# Mutating a minibinder against a Sphingomonadaceae thermonuclease family protein

A binder must repay the cost of stripping water from its site, by fitting nonpolar surfaces together and finding partners for buried polar groups. Here that problem was posed by a thermonuclease family protein from Sphingomonadaceae, possibly a single domain of it, and a 75-residue minibinder. All structures and effects on binding were computed, not measured.

Target: MSSCHAIDGDTLRCGEERIRLVGIDAPELPGHCRPGRMCAPGDPYAATSGLSDMVRSTMPIQRYGVDKYGRTIAALEGTQGDLSCAQLRDGNAIYKPQWDDRLHVARTCPGAMKV

Starting binder: GKYIYKAFVLYDKITDELYLLLILLNDDDNFDYIFVEIKDKDITDEEVLELVKKIAKEKGISYDFKKDDIEFLKN

In silico complex, binder last:
Amino acid sequence: MSSCHAIDGDTLRCGEERIRLVGIDAPELPGHCRPGRMCAPGDPYAATSGLSDMVRSTMPIQRYGVDKYGRTIAALEGTQGDLSCAQLRDGNAIYKPQWDDRLHVARTCPGAMKV
Amino acid sequence: GKYIYKAFVLYDKITDELYLLLILLNDDDNFDYIFVEIKDKDITDEEVLELVKKIAKEKGISYDFKKDDIEFLKN
């Protein structure tokens, strides 16, 4: 997967494709938390910057599907391994089991989930 | 109220630790989870089921599944 940059702490744009990282929820930038949604606590700028720092020019990808907003639900491998796992380890996201397709996050980094 | 939707036993081969992941669903179709370390690596399926029942009782969670609903994930 090429030409990726972070949009926020759990979403990237890679060319024309928007990638939503599997199994996690990062803090939303101001004004982006939809009414009635339970948005993750924390610093959205730190979460976005942390994700951006781990992006590689070419990243292995595993796609799981497309959400109702047209985003690809996927796992990407960055400079510190799986991006979902790295965001959890860094405290930049929380685990969301309903978004963890085939338990990718739980199978890859169970230790990151205990924090 | 809340009820257990799924239960998984997860093994982390780097740290050699076992975990129990309980996925909870409430009346509003919201998900939550309980994540607990299993210190006895030789735990049996029946002992895992008893641990799930104990946690459910302690947390006041509705419990309605059999040991066959427990999925063992070996990374």
């Amino acid at each position: 997967m090429s030409s990726c940059h972070a949009i926020d702490g759990d979403t990237l744009r890679c060319g024309e494709e928007r990638i939503r990282l599997v199994g996690i929820d990062a803090p939303e930038l101001p004004g982006h938390c939809r009414p009635g949604r339970m948005c993750a606590p924390g610093d959205p700028y730190a979460a976005t910057s942390g994700l951006s720092d781990m992006v590689r020019s070419t990243m292995p990808i595993q796609r799981y599907g497309v959400d109702k907003y047209g985003r690809t639900i996927a796992a990407l491998e960055g400079t510190q391994g799986d991006l979902s796992c790295a965001q959890l380890r860094d405290g930049n996201a929380i685990y969301k089991p309903q978004w963890d397709d085939r338990l990718h996050v739980a199978r890859t980094c169970p230790g990151a989930m205990k924090v | 109220g809340k009820y257990i939707y799924k239960a998984f036993v997860l093994y982390d081969k780097i740290t050699d630790e076992l975990y129990l992941l309980l996925i909870l669903l409430n009346d509003d179709d919201n998900f939550d989870y309980i994540f607990v370390e299993i210190k006895d690596k030789d735990i049996t399926d029946e002992e895992v089921l008893e641990l799930v029942k104990k946690i459910a009782k302690e947390k006041g969670i509705s419990y309605d599944f059999k040991k066959d609903d427990i999925e063992f994930l070996k990374n």

Each variant was compared with the parent sequence, meaning the best design up to that point. Mutations always refer to the binder.

## The binder's termini and sheet

The starting binder had no reliably modelled placement on the target, so its residues had no assignable contacts. When K2Q was introduced near the N-terminus, predicted binding was essentially unchanged. Removing this charge did not settle the placement.

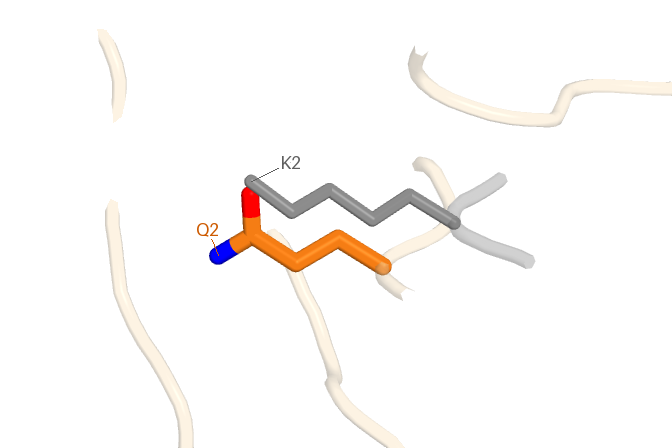
K2Q, with no target residue near enough to draw; close-ups show old side chains in gray, new ones in orange and target residues in blue. Dashes in these pictures mark polar contacts in a single prediction; the description keeps to bonds found in a majority of the models.

I23Y, D32I and F35Y altered strands 2 and 3, and N75D the C-terminus. The binder was predicted to bind just as tightly as before. Despite the added aromatic and nonpolar surface, no defined interface emerged.

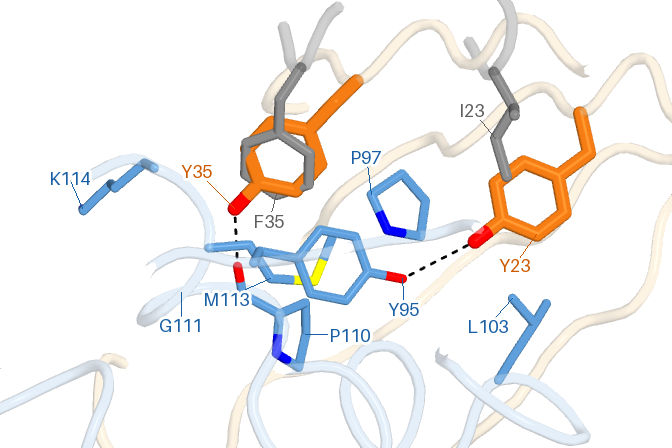
F35Y and I23Y, with target residues including Y95, P97, P110 and M113.

With L25I in strand 2, computed binding came out about equal to that of the parent sequence. This exchange of isomers left the placement uncertain.

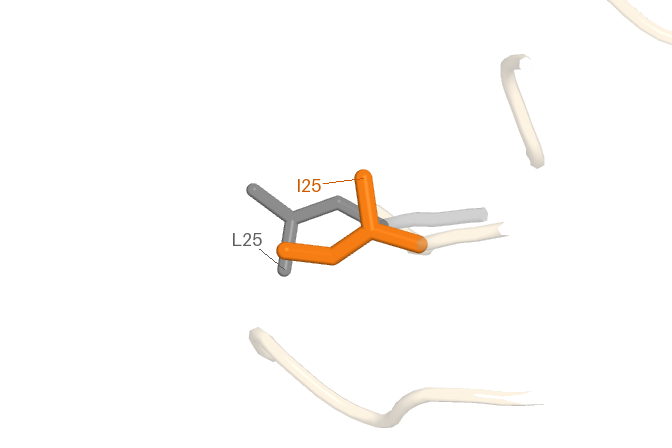
L25I, with no target residue close enough to show.

L10N and D12S in strand 1 were combined with L73S in strand 4. With these in place, predicted binding was weaker. Losing two leucines may have removed useful nonpolar surface, although there were no dependable contacts to confirm this.

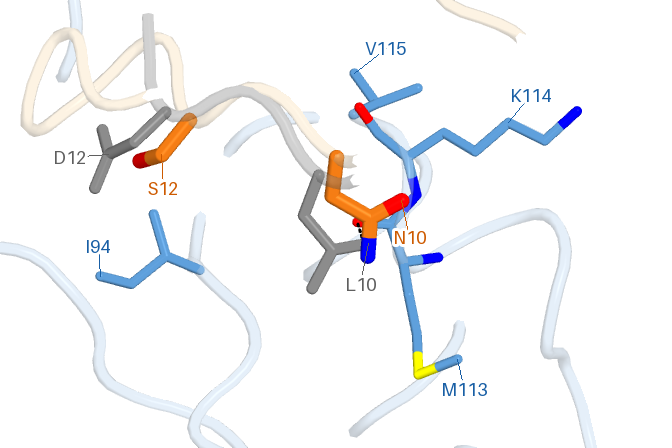
L10N and D12S with target I94, M113, K114 and V115, the old binder overlaid on the new pose.

N75E put a negative side chain at the C-terminus. Modelled binding was unaffected, and the binder still lacked a settled position.

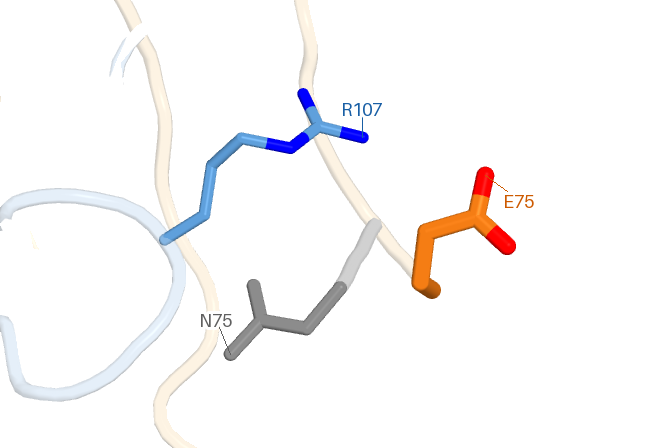
N75E with target R107, the old binder overlaid on the new pose.

E17Y replaced an acid in strand 2 with an aromatic ring. Predicted engagement with the target remained steady, again without a defined interface.

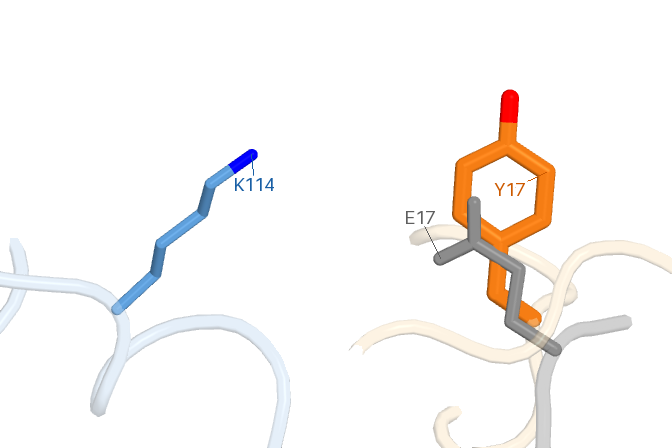
E17Y and target K114.

D12Y, Y19W, F31H and L73A changed one residue in each strand. When they were introduced, predicted binding was weakened. Neither complex was reliable enough to explain why, and the starting binder remained the parent sequence.

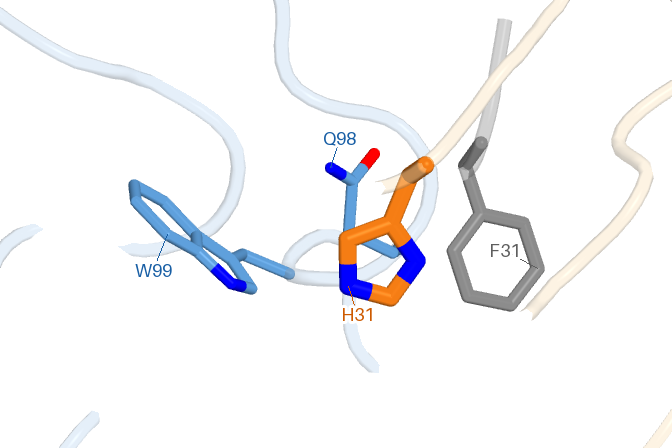
F31H with target Q98 and W99.

Y3R and F8Y in strand 1 were joined by F31L in strand 3. The binder was predicted to bind more tightly, and this variant became the parent sequence. Contacts could now be assigned: binder Y8 lay against target L103 and binder L31 against target P97 and Q98, while R3 made no consistent contact. These two nonpolar patches may have helped seat the sheet, but no single mutation could be credited.

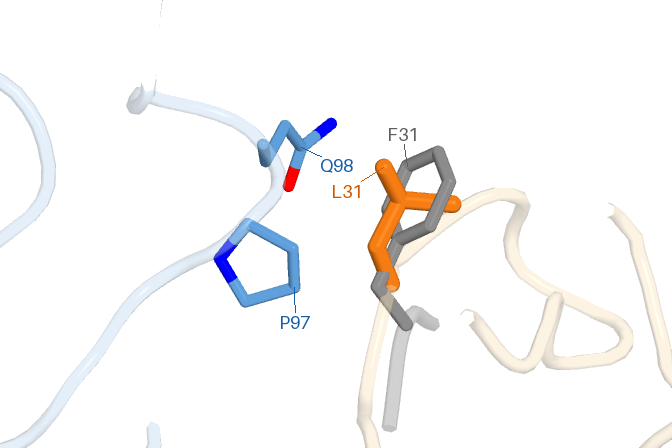
F31L with target P97 and Q98.

## Binder residues around target L103 to K114

I14S, T15L and N26D changed residues with no stable target contact, while L73Y changed one that rested on target L103. Computed binding came out stronger, and all four were carried forward. The binder shifted, bringing its L15 against target G111 and its Y73 against target R107; S14 and D26 stayed out of contact. Glycine leaves backbone exposed for a leucine to cover, and an aromatic ring can lie along an arginine, so either contact could have contributed.

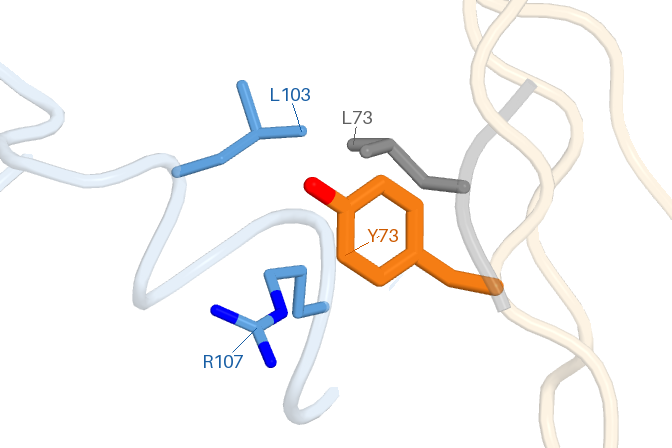
L73Y with target L103 and R107.

D12S, Y33S and F35K were tested together. Binder D12 had touched target P110 and hydrogen-bonded to the G111 backbone, Y33 had covered target Y95 and P97, and F35 had covered target P110, M113 and K114. Predicted binding was far weaker, with no reliable placement. Two rings had given way to polar side chains, probably stripping away much of the packing surface.

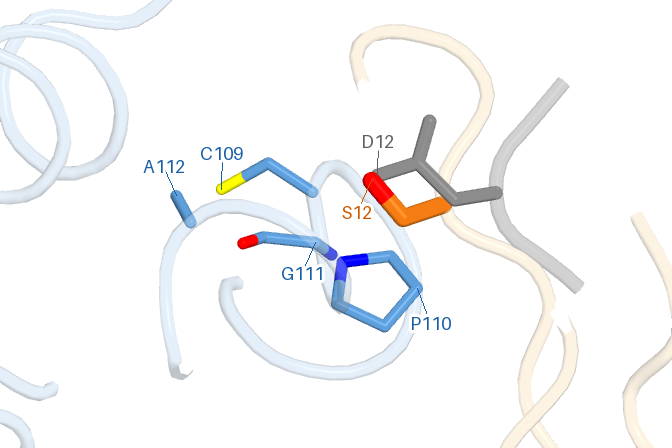
D12S with target C109 to A112, the variant overlaid on the earlier pose.

Y19S removed a strand 2 ring that lay across target P110, G111 and K114. Modelled binding suffered severely, and the defined interface vanished. This lone mutation showed that the position mattered, presumably because serine was too small to cover the proline and glycine.

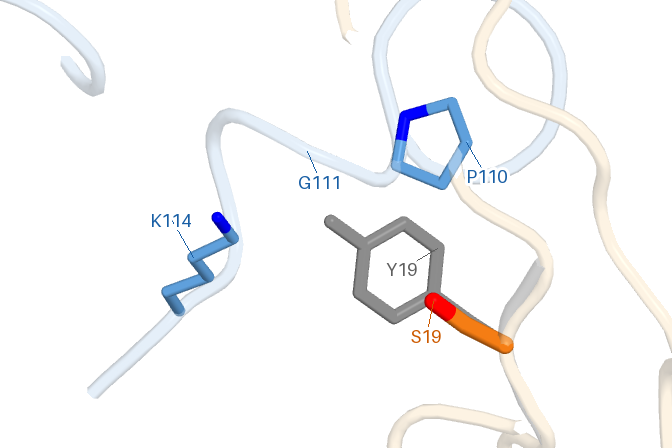
Y19S with target P110, G111 and K114, the variant overlaid on the earlier pose.

L10A, Y33F and Y73H altered residues touching target A106 and P110, Y95 and P97, and R107, respectively. Predicted engagement faded sharply, and the placement became uncertain. The shorter side chain at 10, the missing hydroxyl at 33 and the smaller ring at 73 were all plausible causes.

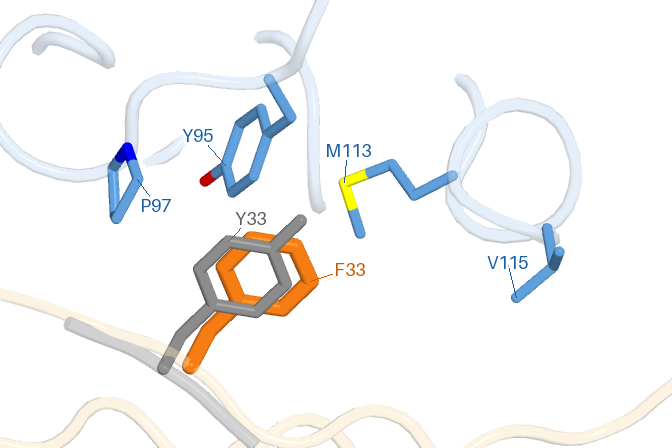
Y33F with target Y95, P97, M113 and V115.

The next variant carried L15M, L31F, F35W and Y73R, at positions contacting target G111, Q98, the P110/M113/K114 patch and R107, respectively. Predicted binding was weakened. In a shifted pose, binder M15 only grazed target K114, F31 retained target Q98, and W35 hydrogen-bonded to the target's P110 backbone while touching M113 and K114. Binder E71 gained a salt bridge to target R107, but binder R73 brought a positive charge close to that same arginine. This repulsion may have helped outweigh the new bonds.

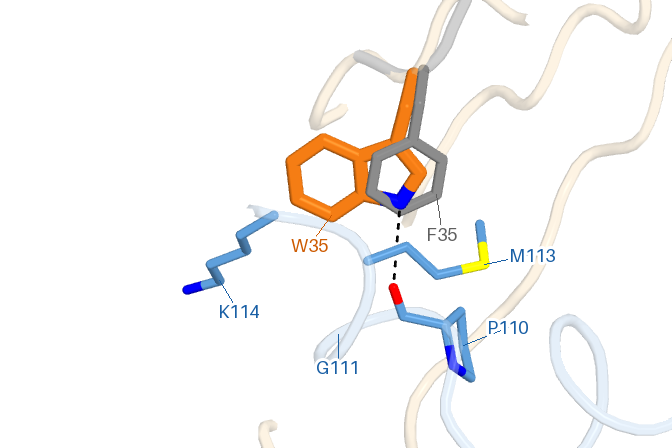
F35W with target P110, G111, M113 and K114.

D12N, L15Q and Y73K replaced the two residues contacting target G111 and the ring on target R107. The binder was predicted to bind far less tightly and lost its defined position. Asparagine may have been a poorer backbone partner than aspartate, glutamine made a nonpolar contact polar, and lysine could have repelled R107.

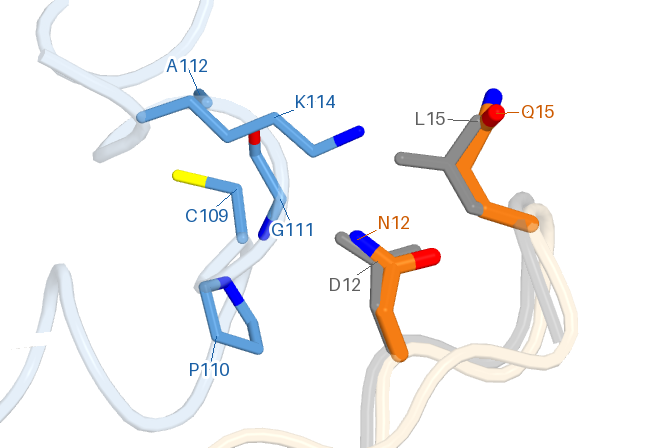
D12N and L15Q with target C109 to A112 and K114, the variant overlaid on the earlier pose.

L10W and D12L changed two residues against target P110, and D32Y one that only brushed target P97. Computed binding came out far weaker, without a dependable placement. Tryptophan may have crowded target A106 and P110, and a leucine side chain could not hydrogen-bond to G111.

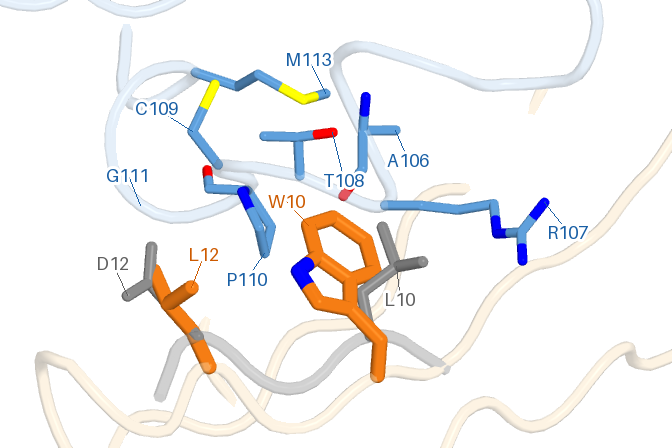
D12L and L10W with target A106 to G111 and M113, the variant overlaid on the earlier pose.

Y5K, E17K and F35L came next. Binder Y5 had no consistent contact, E17 formed a salt bridge with target K114, and F35 covered target P110, M113 and K114. With these mutations, predicted binding was stronger, making this variant the parent sequence. Neither new lysine held a target contact, binder L35 rested on target M113, and a shift brought binder L10 against target R107 as well. The salt bridge was evidently dispensable in this combination. The smaller leucine may have let the sheet settle differently, though the contacts did not clearly explain the gain.

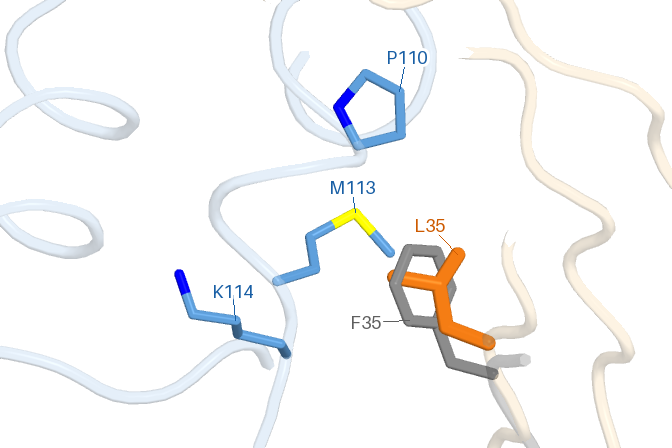
F35L with target P110, M113 and K114.

D12S, Y19F and D32Q were then combined. Binder D12 had contacted target C109, P110 and the G111 backbone, Y19 had covered P110 and G111, and D32 had grazed P97. Modelled binding suffered greatly, and no reliable placement remained. Serine may have been too short to reach G111, but the lost tyrosine hydroxyl or the lost charge at 32 could also have mattered.

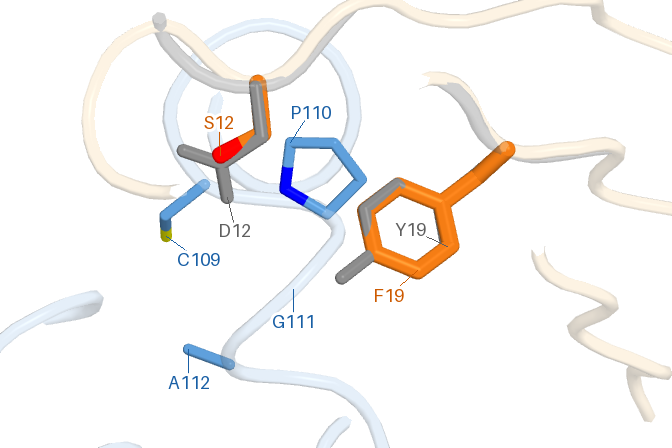
D12S and Y19F with target C109 to A112, the variant overlaid on the earlier pose.

Y8A, D12L, L35E and Y73W altered the contacts with target L103, C109 to G111, M113 and R107, respectively. Predicted engagement fell steeply, leaving no defined interface. Likely costs included the lost ring, the lost hydrogen bond and a charge facing methionine.

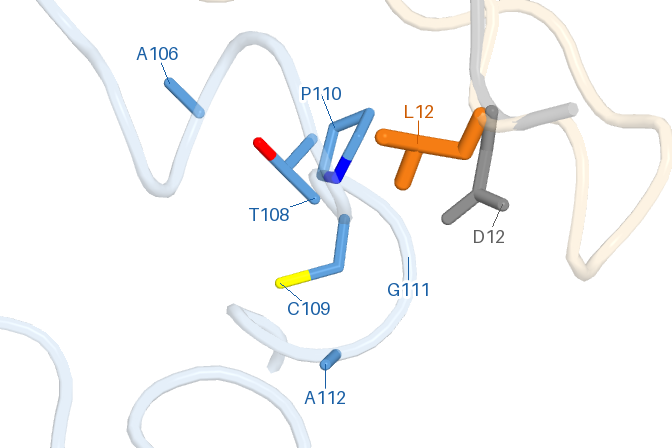
D12L with target residues including C109, P110 and G111, the variant overlaid on the earlier pose.

## Strand 4 of the binder

F72Y added a hydroxyl to a residue with no stable target contact. When it was introduced, predicted binding improved, and the mutation was kept. Y72 made no consistent contact either, so the effect was presumably indirect and went unexplained.

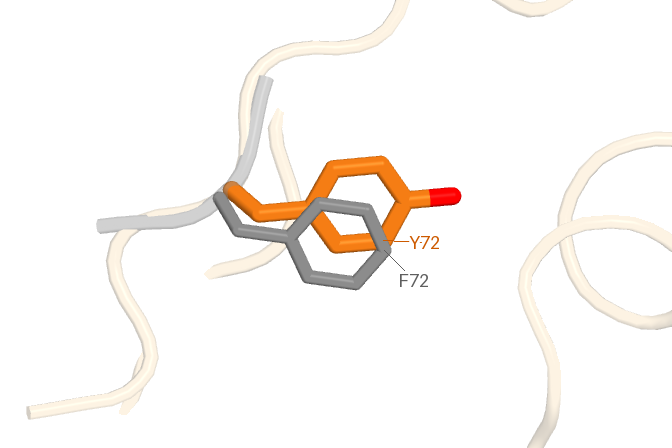
F72Y, with no target residue near enough to draw.

## The binding site as a whole

The F72Y variant was the best design overall, with a confidently modelled interface and far stronger predicted binding than the start. It carried Y3R, Y5K, F8Y, I14S, T15L, E17K, N26D, F31L, F35L, F72Y and L73Y.

Final binder: GKRIKKAYVLYDKSLDKLYLLLILLDDDDNLDYILVEIKDKDITDEEVLELVKKIAKEKGISYDFKKDDIEYYKN

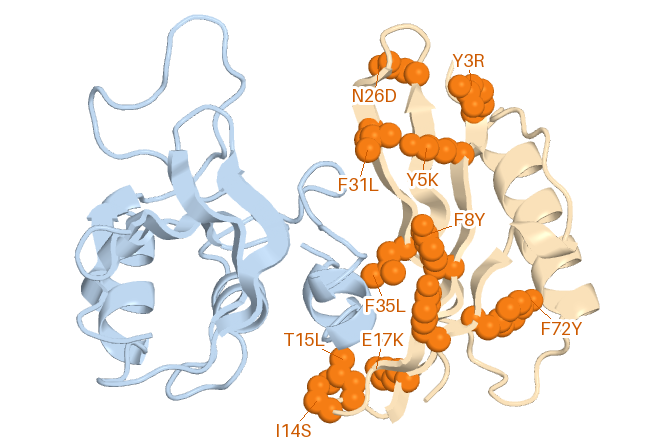
The final complex, with the target pale blue, the binder pale orange and side chains that differ from the start as orange spheres.

The predictions favored a sheet of leucines and tyrosines covering the target's A106 to M113 helical region and the neighboring loops. At the center, binder L10 met target A106, R107 and P110, while binder L15 covered target G111 and Y19 covered both P110 and G111. Binder L21, Y33 and L35 gathered around target M113, with Y33 also hydrogen-bonding to its backbone and touching target Y95 and P97, and L35 reaching K114. Binder Y8, L31 and Y73 completed the interface at target L103, P97/Q98 and R107, respectively.

The clearest single preference was for tyrosine over a small polar residue at binder position 19. The predictions also favored retaining D12 as the partner for the target's G111 backbone: every variant that replaced it fared worse, though always with other mutations present. On similarly combined evidence, they disfavored a much smaller or larger residue at 10, replacement of Y33, a charge at 35, and a positive side chain at 73 facing target R107.